Substitutions in a nanobody directed at the glutathione transferase FosA

The target was FosA, a bacterial glutathione transferase that confers resistance to the antibiotic fosfomycin. The site was a largely helical surface bordered by a short stretch of loop and strand.

Target sequence: MTITNINHITLAVSNIHRAFSFYKDVLGFKPLVKWDQGAYFLIGDFWFCLNVDLAREPQSCYTHYAFSVSSEDFEMMADKIQNSGAHIFKENTSPGESLYFLDPDGHKLEIHVGNSEARIAAKKANLGNWKNVEWFV

Starting nanobody (VHH) sequence: QVQLQESGGGLVQPGGSLRLSCAASGFDLKHFAMSWVRQAPGEGREWVSTIDGFGGITYYADSVKGRFTIARDNVKNTLYLLMDSLKSDDTAVYYCARFNLYWKRFRYWGQGTQVTVSS

Backbone model:
Amino acid sequence: MTITNINHITLAVSNIHRAFSFYKDVLGFKPLVKWDQGAYFLIGDFWFCLNVDLAREPQSCYTHYAFSVSSEDFEMMADKIQNSGAHIFKENTSPGESLYFLDPDGHKLEIHVGNSEARIAAKKANLGNWKNVEWFV
Amino acid sequence: QVQLQESGGGLVQPGGSLRLSCAASGFDLKHFAMSWVRQAPGEGREWVSTIDGFGGITYYADSVKGRFTIARDNVKNTLYLLMDSLKSDDTAVYYCARFNLYWKRFRYWGQGTQVTVSS
């Protein structure tokens, strides 16, 4: 008996039209449906959702969502995101190329080149500031 | 592949006008900051004008403000520089360039088009 995958993610937004335009036009997510209180997209095969929730407040914590981009597309996508006026909330200090930005509702997002295998290999070669590391791979 | 191709340069008298064009391919021009940069003989490259992505806000060097207008046509995917009241100091090769906000530098350049202002 096992959880097999993340089925979807839903982000709370205050303005569905603004959010829809950002995820469709800037990030290039494939729209499936939009209505007055939400939208569904695909990122490849991954189901990504927006839902209107006016109680949402931006959070200061590190929680964020990272989307994959190929190494050959990274520069253009990063440039496009910055040109959209998205706020950059930190510099990348981790292995692999990344851009860390806010969506229009203040959700922390990332585009990243790399995968968990590449990250683990890089950290086994140099732990950086990690301490008391326990490997399970 | 990203390509930029300038055209519309030529010989013009002081006080004259020209319109430069820059055809872009491999990307949608409207999503990026686009600039004109010029290089006079024996000089370094001088930034002339920028139109930013999405919002379309325009910026000009003091030396051309009020005389030059940057514009784009998103249907033709073409950037323009409308140059009025041309002076001999405007003589240069004019380049279309895309400024990359991530690298904080110009990453893609056209081949340039010559503008010559002479009496």
């Amino acid at each position: 008996m096992t959880i097999t995958n993340i089925n979807h993610i839903t982000l709370a937004v205050s303005n569905i039209h603004r959010a829809f335009s950002f995820y469709k036009d800037v990030l290039g997510f494939k729209p499936l449906v939009k209505w007055d209180q939400g939208a569904y997209f695909l990122i490849g095969d991954f189901w990504f959702c927006l839902n209107v929730d006016l109680a949402r407040e931006p959070q200061s914590c590190y929680t964020h969502y990272a989307f994959s981009v190929s190494s050959e597309d990274f520069e253009m996508m990063a440039d496009k995101i910055q040109n959209s006026g998205a706020h950059i909330f930190k510099e990348n200090t981790s292995p692999g190329e990344s851009l860390y930005f806010l969506d229009p509702d203040g959700h922390k997002l990332e585009i990243h080149v790399g995968n968990s295998e590449a990250r683990i290999a890089a950290k086994k070669a140099n732990l950086g500031n990690w301490k008391n590391v326990e490997w399970f791979v | 592949q990203v390509q930029l191709q300038e055209s519309g340069g030529g010989l013009v008298q002081p006080g004259g006008s020209l319109r430069l064009s820059c055809a872009a391919s491999g990307f949608d021009l409207k999503h990026f900051a686009m600039s004109w940069v010029r290089q006079a003989p024996g000089e370094g490259r001088e930034w002339v004008s920028t139109i930013d992505g999405f919002g379309g806000i325009t910026y000009y060097a003091d030396s051309v403000k009020g005389r030059f207008t940057i514009a784009r046509d998103n249907v033709k995917n073409t950037l323009y520089l409308l140059m009025d009241s041309l002076k001999s100091d405007d003589t240069a090769v004019y380049y279309c360039a895309r400024f990359n906000l991530y690298w904080k530098r110009f990453r893609y350049w056209g081949q340039g088009t010559q503008v010559t202002v002479s009496s």

All structures and effects on binding were computed, and none was tested experimentally. Residues were numbered sequentially along each chain, without an antibody numbering scheme. Each step was made on, and compared with, the best design so far, termed the current lead.

Step 1 introduced W103R in CDR3, and the predicted effect on affinity was beneficial. The tryptophan had rested against target Glu75. Arginine kept that contact and formed salt bridges with target Glu75 and Glu97, although binder Arg98 lost its bridge to target Asp79. A cationic side chain plausibly suited this acidic patch better than a bulky indole. The variant became the current lead.

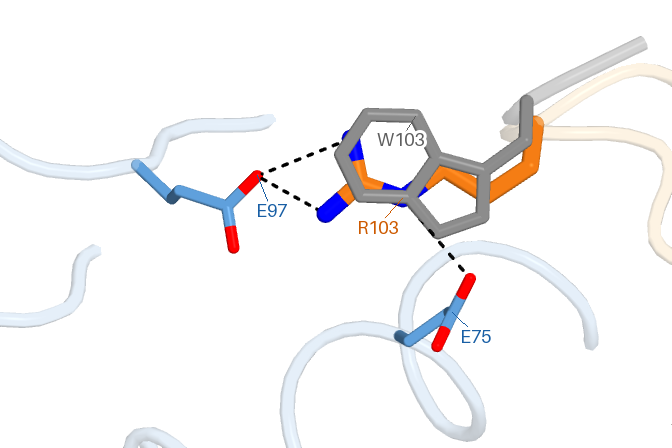
W103R beside target Glu75 and Glu97, with the old side chain in gray, the new one in orange and target residues in blue. The close-ups each come from a single predicted structure, whose polar contacts are dashed; only those that persist from model to model count as bonds in the text.

In step 2, L101E in CDR3 seemed to hurt predicted binding severely. Leucine had lain against target Gln82 and Asn83, with backbone hydrogen bonds to Asp79 and Gln82. The variant could not be placed reliably on the target and was dropped. Repulsion between the new carboxylate and target Asp79 was a possible cause.

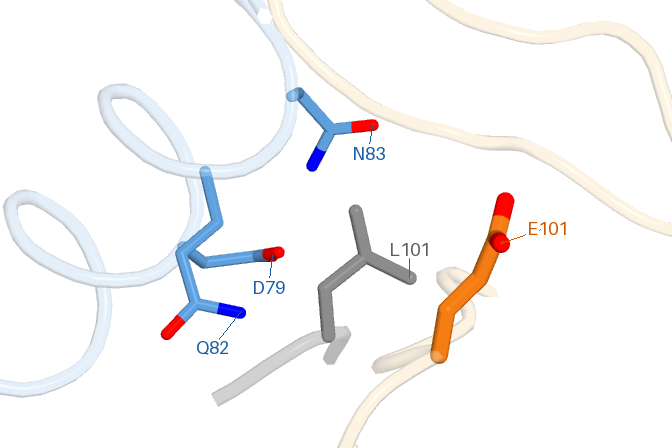
L101E laid onto the earlier design's pose, with target Asp79, Gln82 and Asn83.

With Y102R in CDR3, in step 3, the nanobody was expected to bind far less strongly. Tyrosine had contacted the nonpolar target residues Phe74, Ala78 and Leu99 and hydrogen-bonded to Glu97. No dependable binding mode emerged with arginine, whose charged side chain was probably a poor replacement for a ring on this hydrophobic patch. Tyrosine was retained.

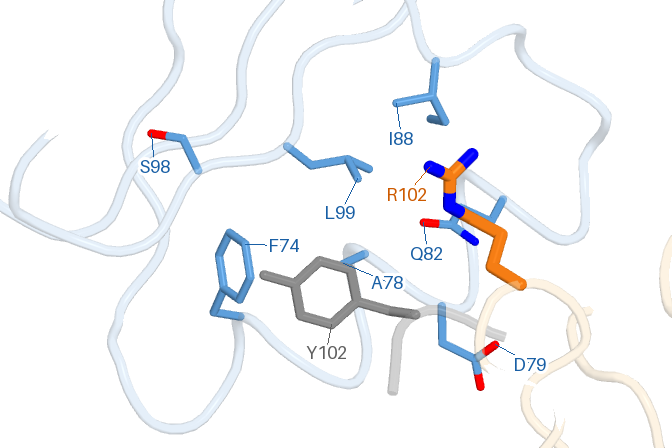
Y102R among target residues including Phe74, Ala78 and Leu99.

Step 4 tested N100F in CDR3, and the modeled effect on affinity was detrimental. Asparagine had sat against target Glu75 and Asp79, and phenylalanine additionally reached Met76. Binder Arg98 gained contact with target Met76 and a salt bridge to Asp79, while binder Tyr102 exchanged its hydrogen bond to target Glu97 for a backbone bond to Asp79. The cost of placing a large nonpolar ring beside carboxylates may have outweighed the added contacts, and the current lead stood.

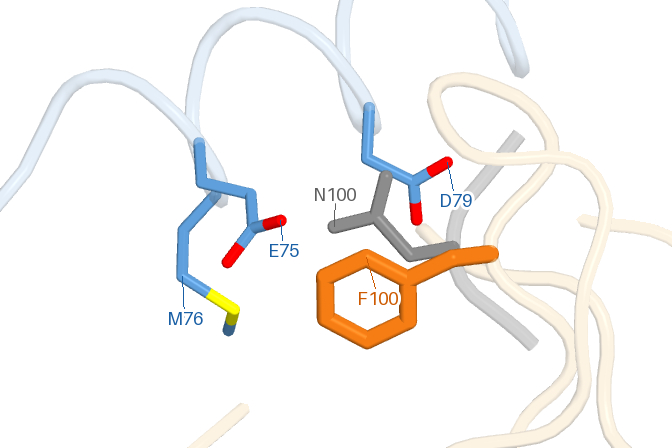
N100F with target Glu75, Met76 and Asp79.

In step 5, F99M in CDR3 appeared to weaken predicted binding and was not kept. Both side chains only grazed target Asp79, so the contacts did not explain the result. The ring may have supported the shape of the loop.

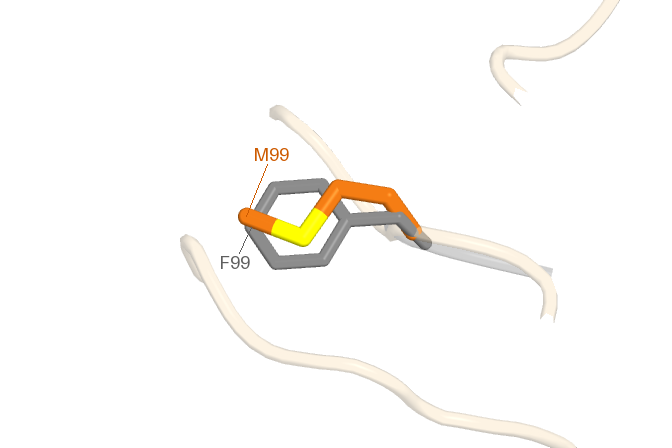
F99M, with no target residue close enough to be drawn.

With Y102F, in step 6, the nanobody was predicted to bind about as strongly as before. Phenylalanine lost the hydrogen bond to target Glu97 but preserved the contacts with Phe74, Ala78 and Leu99 and also touched Gln82. This suggested that the ring mattered more than the hydroxyl. The current lead kept its tyrosine.

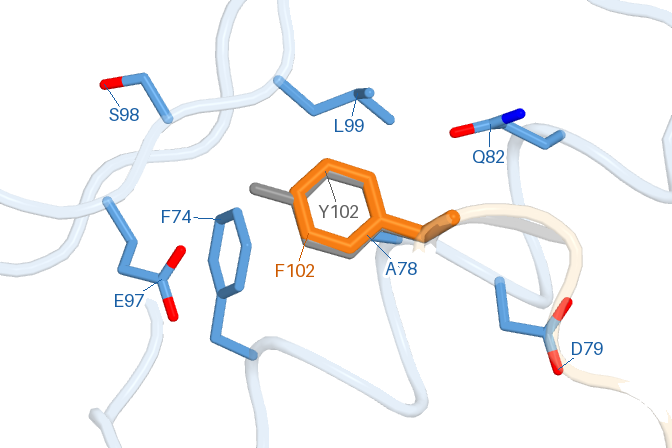
Y102F near target Phe74, Ala78, Gln82, Glu97 and Leu99.

Step 7 combined F32Y in CDR1 with N100W in CDR3, and the computed effect on affinity was strongly detrimental. Binder Phe32 had covered target Met76, Asp79 and Lys80, while binder Asn100 had adjoined target Glu75 and Asp79. The variant gave no trustworthy complex and was set aside. Excess bulk at position 100 would have been consistent with step 4, but this step did not separate the substitutions.

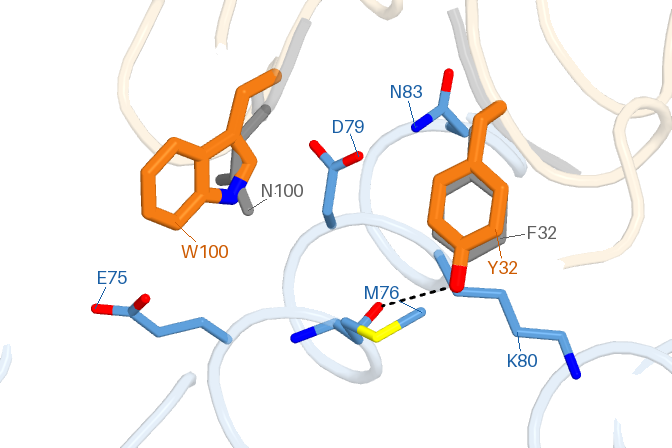
F32Y and N100W with target Glu75, Met76, Asp79, Lys80 and Asn83.

In step 8, Y102H seemed to hurt modeled binding. Histidine still met target Phe74 and Ala78 and formed a hydrogen bond to Gln82, but it lost the contacts with Leu99 and Glu97. Because phenylalanine had given up the Glu97 bond without penalty, poorer coverage of the hydrophobic patch by a smaller, more polar ring was the likelier explanation. The substitution was not adopted.

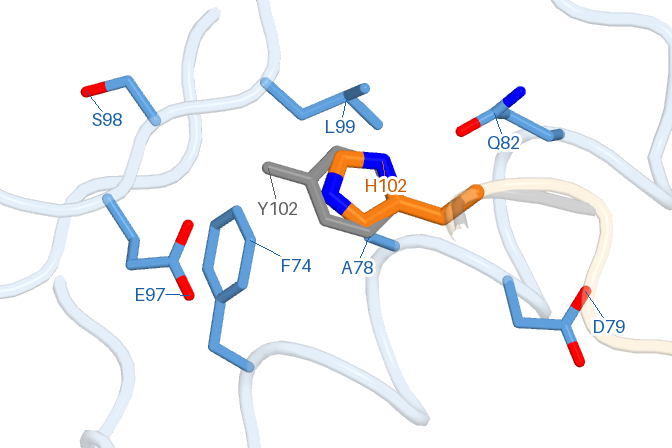
Y102H near target Phe74, Ala78, Gln82, Glu97 and Leu99.

With F32L, in step 9, the nanobody was expected to bind much less strongly. The phenyl ring had spanned target Met76, Asp79 and Lys80, whereas with leucine the position of the nanobody became uncertain. Hydrophobicity alone was apparently insufficient, and a flat aromatic face may have fitted the helix better. The current lead was unchanged.

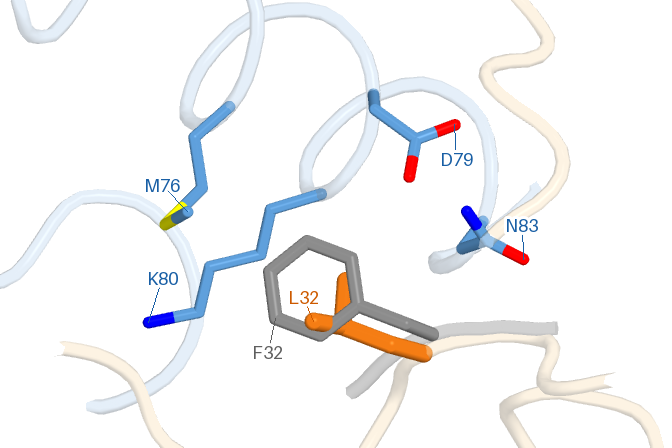
F32L with target Met76, Asp79, Lys80 and Asn83.

Step 10 introduced F54D in CDR2, and the predicted effect on affinity was severely detrimental. Phenylalanine had nestled against target Val26, Lys80, Asn83 and Ser84. The aspartate variant had no reliable docked arrangement and was discarded. A short, charged side chain presumably could not reproduce this packing and would have been costly to remove from water.

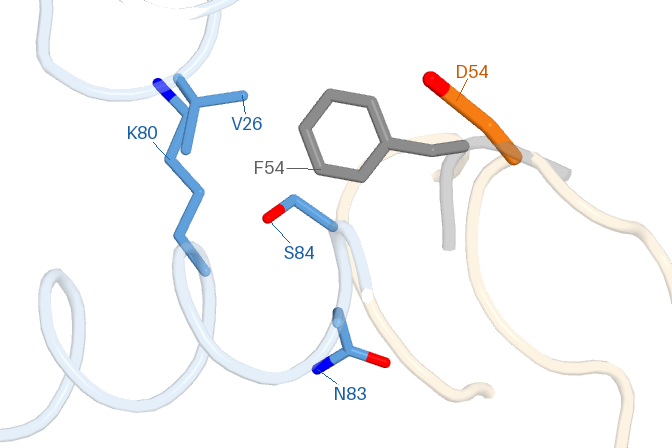
F54D with target Val26, Lys80, Asn83 and Ser84.

In step 11, G53A in CDR2 together with N100W appeared to damage computed binding greatly. Binder Gly53 had only brushed target Asn83, and binder Asn100 had lain against target Glu75 and Asp79. The new contacts could not be assigned with confidence, and neither substitution was kept. N100W was shared with step 7 and was therefore suspect, although a contribution from G53A could not be excluded.

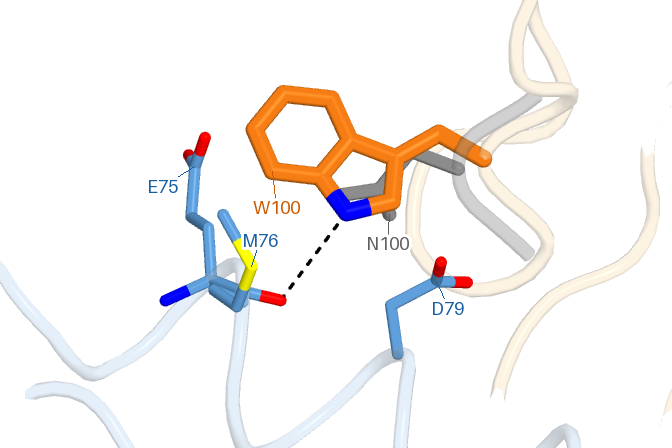
N100W with target Glu75, Met76 and Asp79.

With R98I in CDR3, in step 12, the nanobody was predicted to bind far more strongly. Arginine, without its salt bridge since step 1, had made only marginal contact with target Met76 and Asp79. Isoleucine settled against Met76, and binder Val2, in the framework, and Tyr108 also came into contact with that methionine. Replacing a poorly paired charge with a compact nonpolar group probably allowed a hydrophobic cluster to close around it. This variant, carrying W103R and R98I, became the current lead.

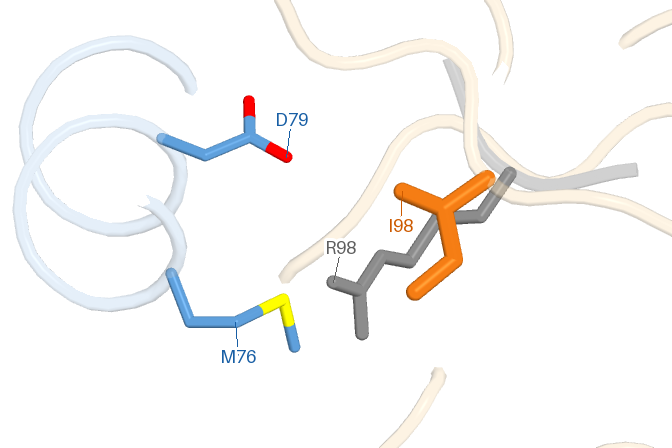
R98I with target Met76 and Asp79.

Step 13 tested L101N, and essentially no effect on affinity was expected. Asparagine kept the backbone hydrogen bond to target Asp79 and replaced leucine's packing with a backbone bond to Gln82 and a hydrogen bond to Asn83. Binder His31 also gained a backbone bond to target Asn83, and binder Tyr102 reached target Gln82. The tolerance of a neutral polar residue suggested that glutamate had suffered from its charge or length in step 2. Leucine was retained.

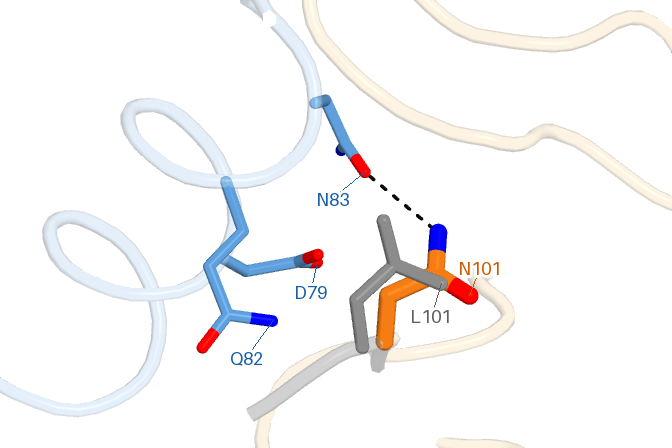
L101N with target Asp79, Gln82 and Asn83.

In step 14, R103H seemed not to matter for predicted binding. Histidine stayed against target Glu75, but the salt bridges to Glu75 and Glu97 disappeared, as did the hydrogen bond from binder Tyr102 to target Glu97. The bridges thus appeared dispensable in this background, and the gain in step 1 may have come partly from removing tryptophan. Arginine remained in the current lead.

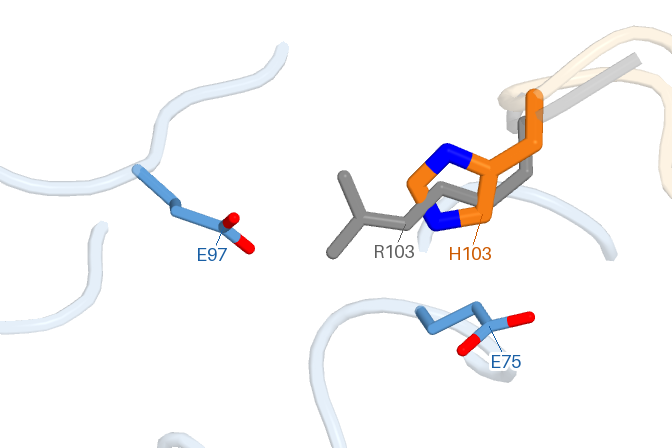
R103H with target Glu75 and Glu97.

With F32Y and F99Y together, in step 15, the nanobody was expected to bind more strongly. Binder Tyr32 preserved the ring's contacts with target Met76, Asp79 and Lys80 and added a hydrogen bond to the Met76 backbone. Binder Tyr99, like phenylalanine before it, scarcely reached target Asp79, and binder Tyr108 gained a hydrogen bond to target Glu75. The new bonds offered a plausible explanation, but neither substitution was tested alone. The result also pointed further to N100W as the liability in step 7. Both tyrosines were carried forward.

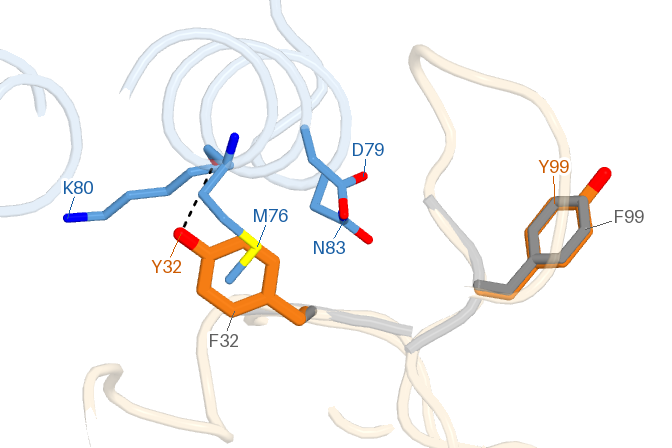
F32Y and F99Y with target Met76, Asp79, Lys80 and Asn83.

Step 16 introduced F27H in CDR1, and the modeled effect on affinity was detrimental. Histidine touched target Met76 as phenylalanine had, but binder Ile98 lost its contact with that residue. The more polar ring probably loosened the cluster around the methionine, and the substitution was rejected.

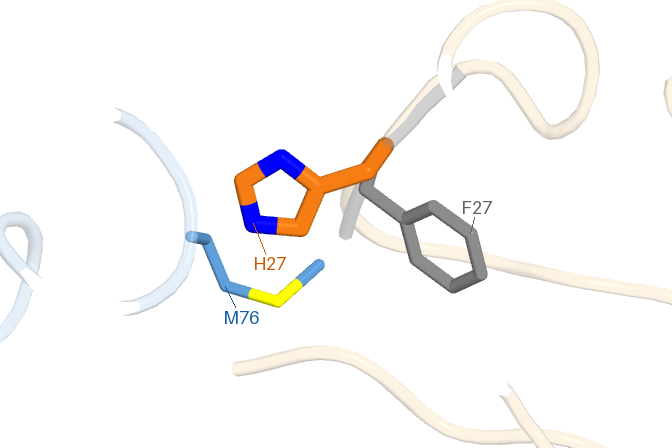
F27H with target Met76.

The best design overall was that of step 15, which carried F32Y, R98I, F99Y and W103R. Its interface was modeled with confidence, and it was predicted to bind far better than the starting nanobody.

Final sequence: QVQLQESGGGLVQPGGSLRLSCAASGFDLKHYAMSWVRQAPGEGREWVSTIDGFGGITYYADSVKGRFTIARDNVKNTLYLLMDSLKSDDTAVYYCAIYNLYRKRFRYWGQGTQVTVSS

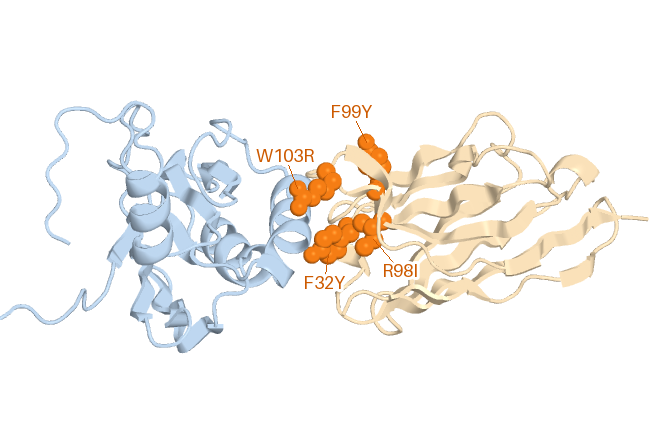
The whole final complex, with the target in pale blue, the binder in pale orange and the side chains that differ from the start as orange spheres.

Taken together, the predictions favored a nonpolar enclosure for target Met76, built from binder Val2, Phe27, Tyr32, Ile98 and Tyr108. They also favored aromatic rings at binder position 32 along the helix, at 54 against target Val26 and its neighbors, and at 102 over target Phe74, Ala78 and Leu99, where tyrosine and phenylalanine served about equally. An aromatic residue was preferred at binder position 99 despite little direct contact. Near the acidic target residues Glu75, Asp79 and Glu97, the preferred binder residues were a small polar asparagine at 100, an uncharged leucine or asparagine at 101, and arginine or histidine at 103. The predictions disfavored bulky aromatics at binder position 100, acidic residues at 54 or 101, leucine at 32, methionine at 99, histidine at 27 or 102, arginine at 98 or 102, and tryptophan at 103.